# Substitutions in a minibinder against a Brevibacillus fibronectin type III domain-containing protein

A phenylalanine on a β-strand, set among leucines and valines, marks the binding site on the target, a fibronectin type III domain-containing protein from Brevibacillus. All structures and binding outcomes described here are computational predictions, not experimental measurements.

Target sequence: MKNKFIVLASAITLAFSGQIASAEEATSSPSRVDTVDPSISIASQVPITYFMYWNAYDGASYYEVSLKDVSENTKPVKLEQIKERKFTLPVLKSNHDYSFWVAAYNSSGKKIAQGTKDFKMGKVYADKAEAVGYQVTLNKN

Starting binder, 84 residues: GFRRELEEFIRLARKAAKEVKDPENRKALREYARLVEEALRAGPSEKVLRPYAENLSAMVRWYMAGSKSPIKKEALRRFRRLMQ

Backbone model:
Amino acid sequence: MKNKFIVLASAITLAFSGQIASAEEATSSPSRVDTVDPSISIASQVPITYFMYWNAYDGASYYEVSLKDVSENTKPVKLEQIKERKFTLPVLKSNHDYSFWVAAYNSSGKKIAQGTKDFKMGKVYADKAEAVGYQVTLNKN
Amino acid sequence: GFRRELEEFIRLARKAAKEVKDPENRKALREYARLVEEALRAGPSEKVLRPYAENLSAMVRWYMAGSKSPIKKEALRRFRRLMQ
């Protein structure tokens, strides 16, 4: 089975034009990481970094995550043996609906908690660096 | 420094892209790696380059999900070093 992600390259204006560039303070939802840098102008778009993050769960040894493009009704892509409580998304398609799933497993390989987050992807490029997080709550399995 | 490590990560990501089975994903990964290289050559600050590196690494992880490729593993190891 092929793992497919919709590549955002279609209809996207050239994101970078070889300018002297700097990152400005990122603006986003409450989960955003602030970025401070000297201002210089860039002529083109910078990709927004989207990531999922979730709560700690007692007994969790590792996680599995999956992402589905609901708009295209593709088979979800699953990643295993994630040790972190956050995970960066690939560059997605603006205005598509996605469904993200995460599960926590104990050291014996038993699923002990899980959660989902459905979202519509907004813009994927910005005129300055941004990092935007979506929170998922893990609940008892 | 950061720029030299990013160059190495880009090189490994391009090499890893050759092992991506899905043709659309392979093309997307190659094109994005080229975009990151162009961004690097433009000379912006590390802060501007970090989201490019993050996105490139995410494409490697997602497009090569389940792969045990040594090239994938080395690319992701270099990415972790880069972001330290």

That phenylalanine is target F87. Binder W62, in helix 3, lies against it and against target V65, S66, L67, V77, L79, L89 and P90. Each design is made from the template, the best binder so far, and compared with it. Residues belong to the binder unless assigned to the target.

Design 1. P23W/K47L changes residues in helices 2 and 3, neither in lasting contact with the target. The pair is predicted to be tolerated, with binding about level, and is not carried forward. Neither new hydrophobic side chain finds a steady partner. The binder shifts, and E54 loses its hydrogen bond to target T88.

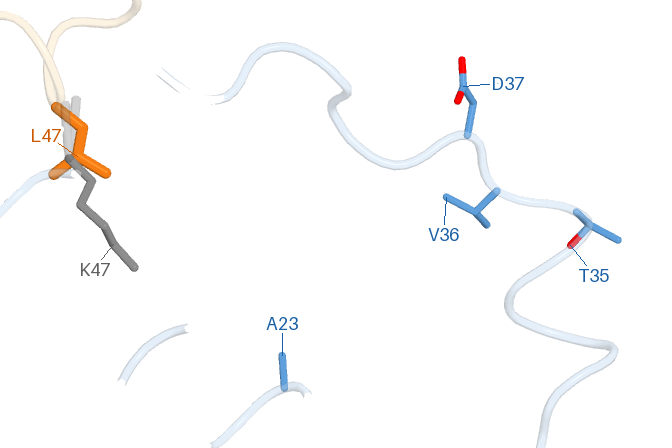
K47L, with the old side chain in gray, the new one in orange and target A23, T35, V36 and D37 in blue. These views use one predicted model apiece and draw its polar contacts as dashes; the text counts only contacts that most of the models share.

Design 2. A39F/P44Y places aromatic rings in helix 2 and the following loop, where the original residues do not engage the target. Computed binding goes down. No reliable bound arrangement emerges; added bulk or a loop loosened by losing proline could be responsible.

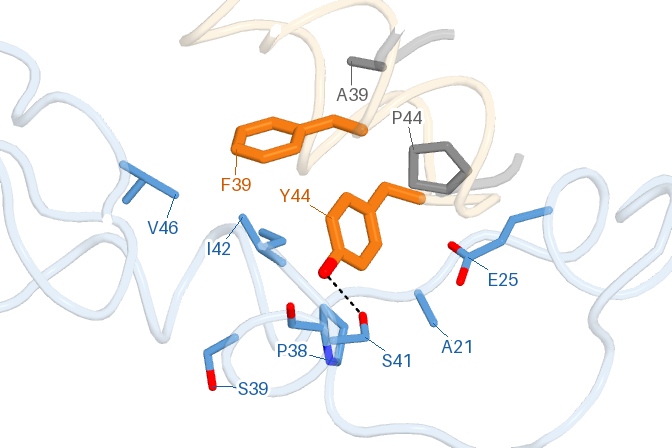
A39F and P44Y with target P38, S39, S41, I42 and V46.

Design 3. E24Y/Y63Q alters positions in helices 2 and 3 that have no consistent target partner. The result is a large predicted loss. The binder's placement becomes uncertain, and the original contacts do not explain why.

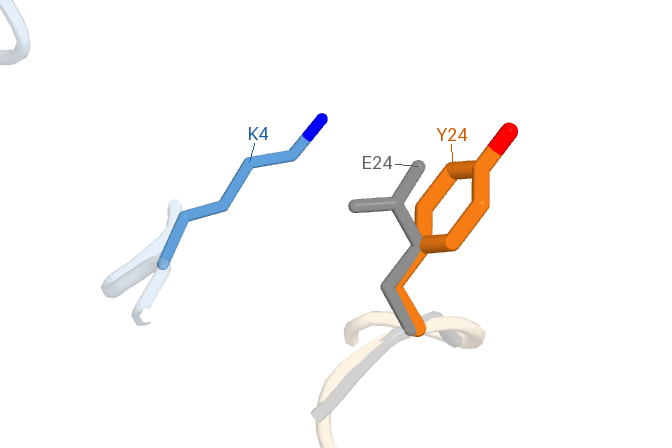
E24Y, overlaid on the template's pose, with target K4.

Design 4. S45A/A58L replaces a loop serine without steady contacts and a helix 3 alanine that rests on target T88. The variant is predicted to bind more weakly. Its position is unresolved, but leucine may need more room than the surface at target T88 allows.

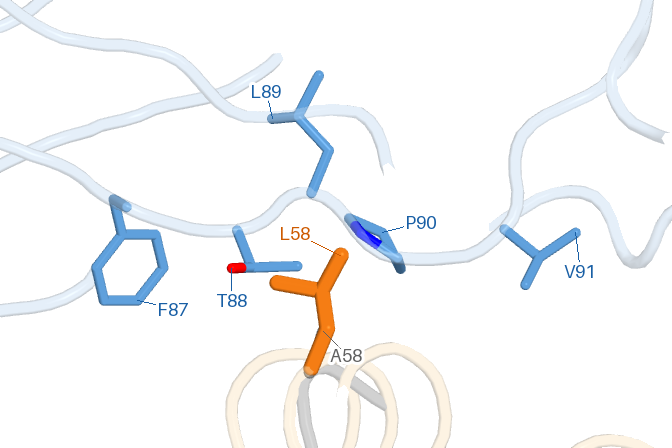
A58L, overlaid on the template's pose, with target F87 through V91.

Design 5. A39G/W62Q changes an unengaged helix 2 alanine and the tryptophan covering the hydrophobic patch around target F87. Computed binding goes down sharply, and no convincing complex is found. Smaller, polar glutamine probably cannot replace the broad indole ring, although glycine may also weaken helix 2.

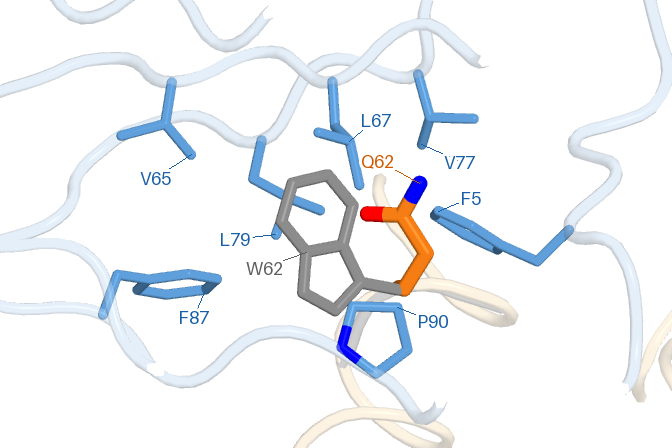
W62Q, overlaid on the template's pose, with target V65, L67, V77, L79, F87 and P90.

Design 6. A42I/V48D modifies residues in helices 2 and 3, both lacking stable target contacts. It is predicted to diminish binding. The bound geometry is uncertain, so a cost from putting charge at a nonpolar position is only one possibility.

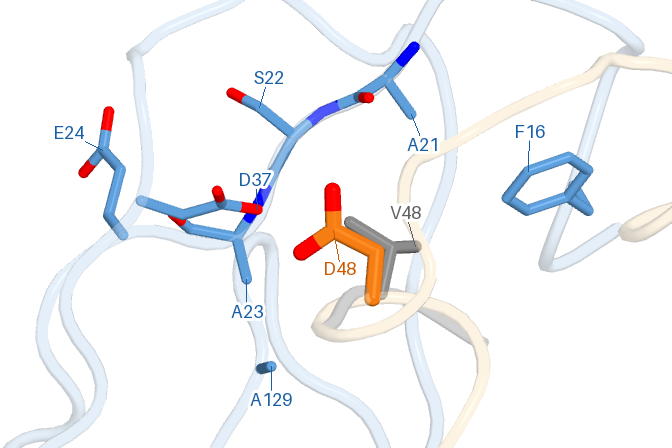
V48D, overlaid on the template's pose, with target F16, A21 through E24, D37 and A129.

Design 7. E31R/A39S reverses a charge and adds a hydroxyl in helix 2, at positions that do not regularly touch the target. The combination is predicted to be damaging and yields no dependable pose. Every replacement of A39 has accompanied a loss, suggesting that alanine suits this position, though none was made alone.

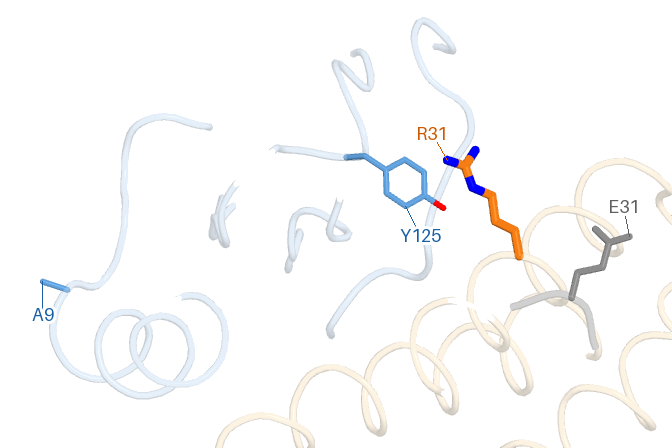
E31R with target A9 and Y125.

Design 8. E31Y/N55W replaces the same glutamate and a helix 3 asparagine lying against target V91. The variant is predicted to bind far more weakly. It cannot be placed with confidence; tryptophan may be too large for the middle of the binding face, but E31Y could contribute.

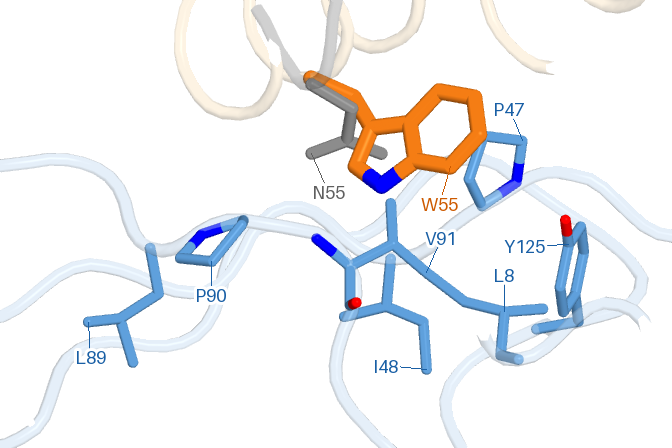
N55W, overlaid on the template's pose, with target P47, I48, L89, P90 and V91.

Design 9. L35R/P51H changes a helix 2 leucine that grazes target Y125 and a helix 3 proline in marginal contact with target V46, P47, T49 and A129. Computed binding goes up markedly, and this design becomes the template. In a shifted pose, R35 lies against target I42 and Y125 and forms hydrogen bonds to target Y125 and the Q45 backbone. H51 meets target A129 and E130, with hydrogen bonds to target T49 and the E130 backbone, while V48 settles on target V46. The longer polar side chains likely help by reaching groups to which leucine and proline side chains cannot bond. Their separate contributions are unknown.

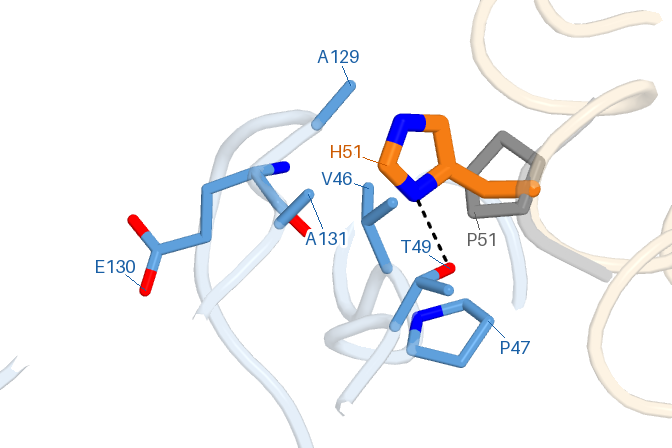
P51H, with the old binder overlaid on the new pose, beside target V46, P47, T49 and A129 through A131.

Design 10. M59L/F79H replaces a helix 3 methionine resting on target P90 and V91, and a helix 4 phenylalanine with no steady target partner. A large predicted loss follows. The binder adopts a different pose in which L59 only brushes target P90. Branched leucine may follow this surface less well than flexible methionine, or H79 may disturb the binder's own packing.

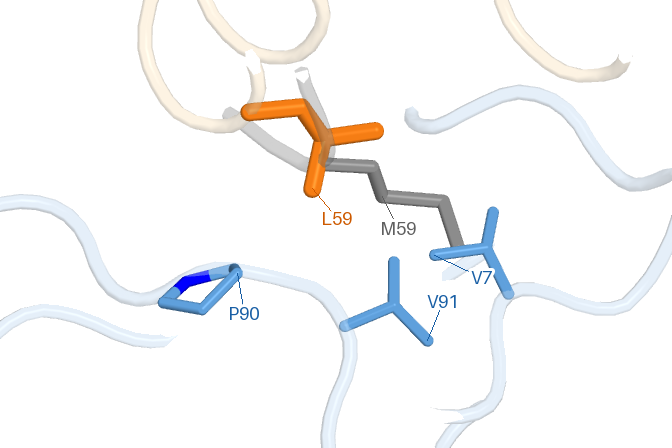
M59L with target V7, P90 and V91.

Design 11. E54G/A65L removes a helix 3 glutamate that contacts target T49 and hydrogen-bonds to target T88, and enlarges a loop alanine skimming target V77, K78 and L79. The pair is predicted to be strongly damaging. L65 now sits against those same neighbours, but G54 has no lasting contact, the binder shifts, and W62 loses a hydrogen bond to the target T88 backbone. The added packing apparently cannot offset lost polar contacts and a more flexible helix.

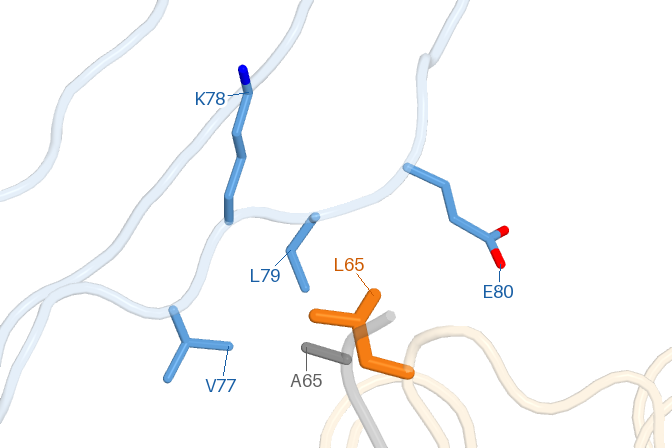
A65L with target V77 through E80.

Design 12. V48W/A58I enlarges two helix 3 residues that touch target V46 and T88, respectively. Computed binding goes down steeply, leaving the complex poorly defined. Crowding at either position is plausible, and design 4 likewise suggests little room at position 58.

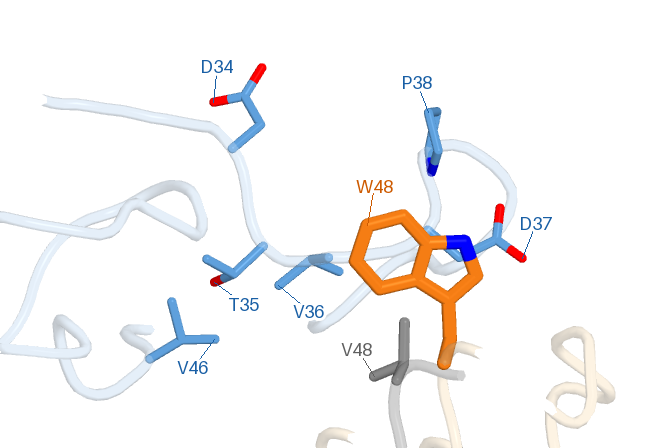
V48W with target D34 through P38 and V46.

Design 13. R35F/N55I replaces the arginine bonded to target Q45 and Y125, and the asparagine that now bonds to target T49 and the I48 backbone while touching target V91. It is predicted to diminish binding greatly. In an altered pose, F35 makes only glancing contact with target V46, and I55 leans on target T49. Neither side chain can supply the former hydrogen bonds, a likely cause of the loss.

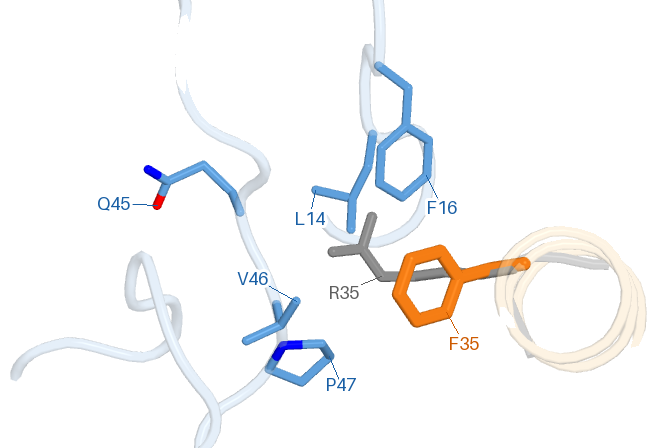
R35F, with the old binder overlaid on the new pose, beside target L14, F16, Q45, V46 and P47.

Design 14. H51W/Q84V exchanges the histidine bonded to target T49 and E130, along with the unengaged terminal glutamine. The variant is predicted to bind much more weakly. No trustworthy pose is available, but the larger indole probably cannot reproduce histidine's hydrogen-bond geometry.

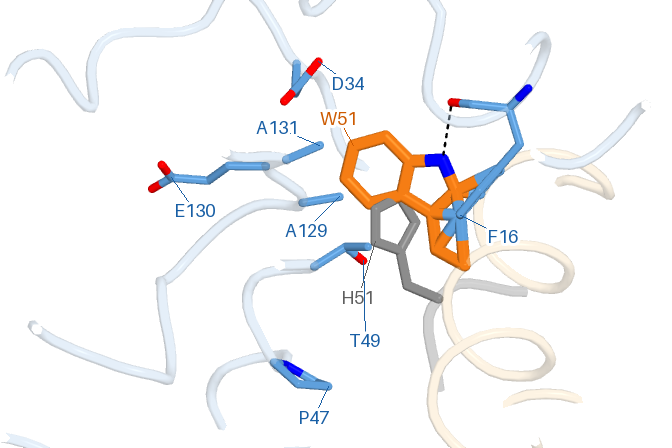
H51W with target P47, T49 and A129 through A131.

Design 15. E5D/K15E shortens one acidic side chain and reverses a charge in helix 1, where neither residue holds a target contact. The pair is predicted to boost binding substantially and is carried into the template. The pose shifts, yet D5 and E15 also lack steady partners, so their contacts do not explain the gain. An indirect effect of net charge or helix arrangement is possible.

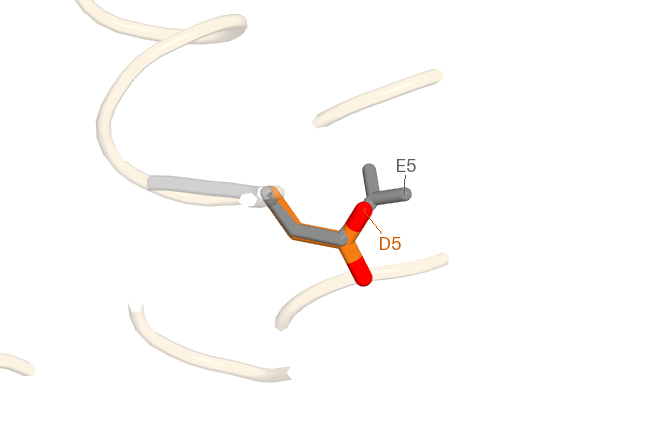
E5D, with the old binder overlaid on the new pose and no target residue near enough to draw.

Design 16. E54S/G66Q shortens the glutamate spanning target T49 and T88 and replaces a loop glycine that just reaches target A9. The predicted loss is large. S54 keeps no steady contact, and Q66 merely grazes target K78. As the binder shifts, R35 gains a hydrogen bond to the target Q45 backbone and N55 meets target P47. However, H51 leaves target A131, and the bonds from H51 and N55 to the target backbone disappear. Together with design 11, this suggests that glutamate's reach helps hold helix 3 in register.

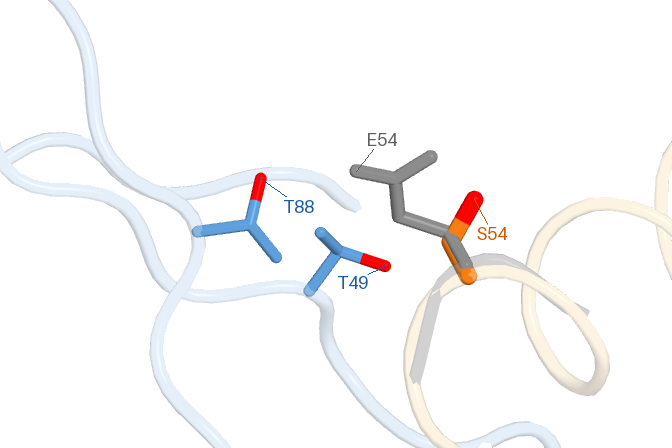
E54S with target T49 and T88.

Design 17. R34S/K47E changes a helix 2 arginine without a regular target partner and a helix 3 lysine that now rests on target A129. Computed binding goes down by a wide margin. E47 still touches that alanine, but the binder moves, E54 leaves target T49, and N55 loses its bond to the target I48 backbone. Since K47L was tolerated in an earlier background, the cause may be the new negative charge, perhaps near target E130, or the removal of R34.

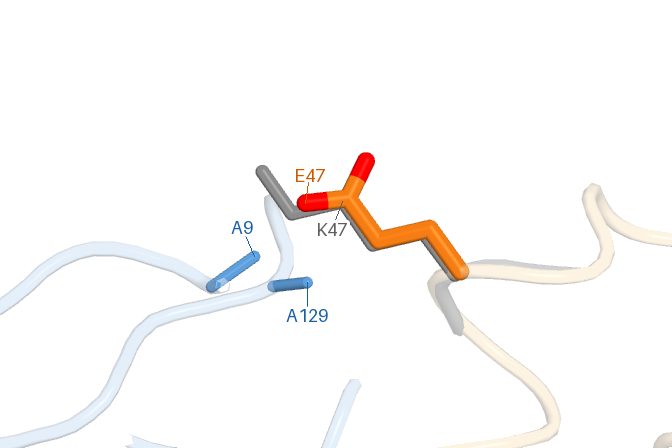
K47E, with the old binder overlaid on the new pose, beside target A9 and A129.

The best binder overall is design 15, which carries E5D/K15E/L35R/P51H. It is predicted to bind far more tightly than the starting binder, with a confidently modelled interface.

Final sequence: GFRRDLEEFIRLAREAAKEVKDPENRKALREYARRVEEALRAGPSEKVLRHYAENLSAMVRWYMAGSKSPIKKEALRRFRRLMQ

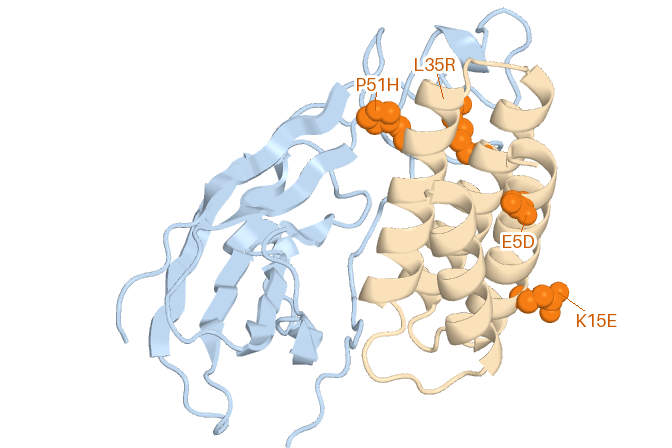
The final complex, with the target in pale blue, the binder in pale orange and side chains that differ from the start as orange spheres.

For this target, the predictions favor a binder whose helix 3 pairs a hydrophobic anchor with a row of hydrogen bonds. The anchor is a large aromatic residue, W62, on the patch formed by target V65, L67, V77, L79, F87, L89 and F100. Beside it, flexible M59 and aromatic Y32 and Y63 cover target P90 and V91, while Y52 covers target P47. The polar row needs side chains of suitable reach: H51 for target T49 and the E130 backbone, E54 for target T88, and N55 for target T49 and the I48 backbone. From helix 2, long, polar R35 extends the interface to target I42 and Y125.

The predictions also favor keeping A39, V48 and A58 compact where they meet target I42, V46 and T88. They disfavor a small polar residue at 62, short side chains at 54, and hydrophobic replacements at 35, 51 or 55. Because substitutions were always made in pairs, each of these single-position preferences remains an inference.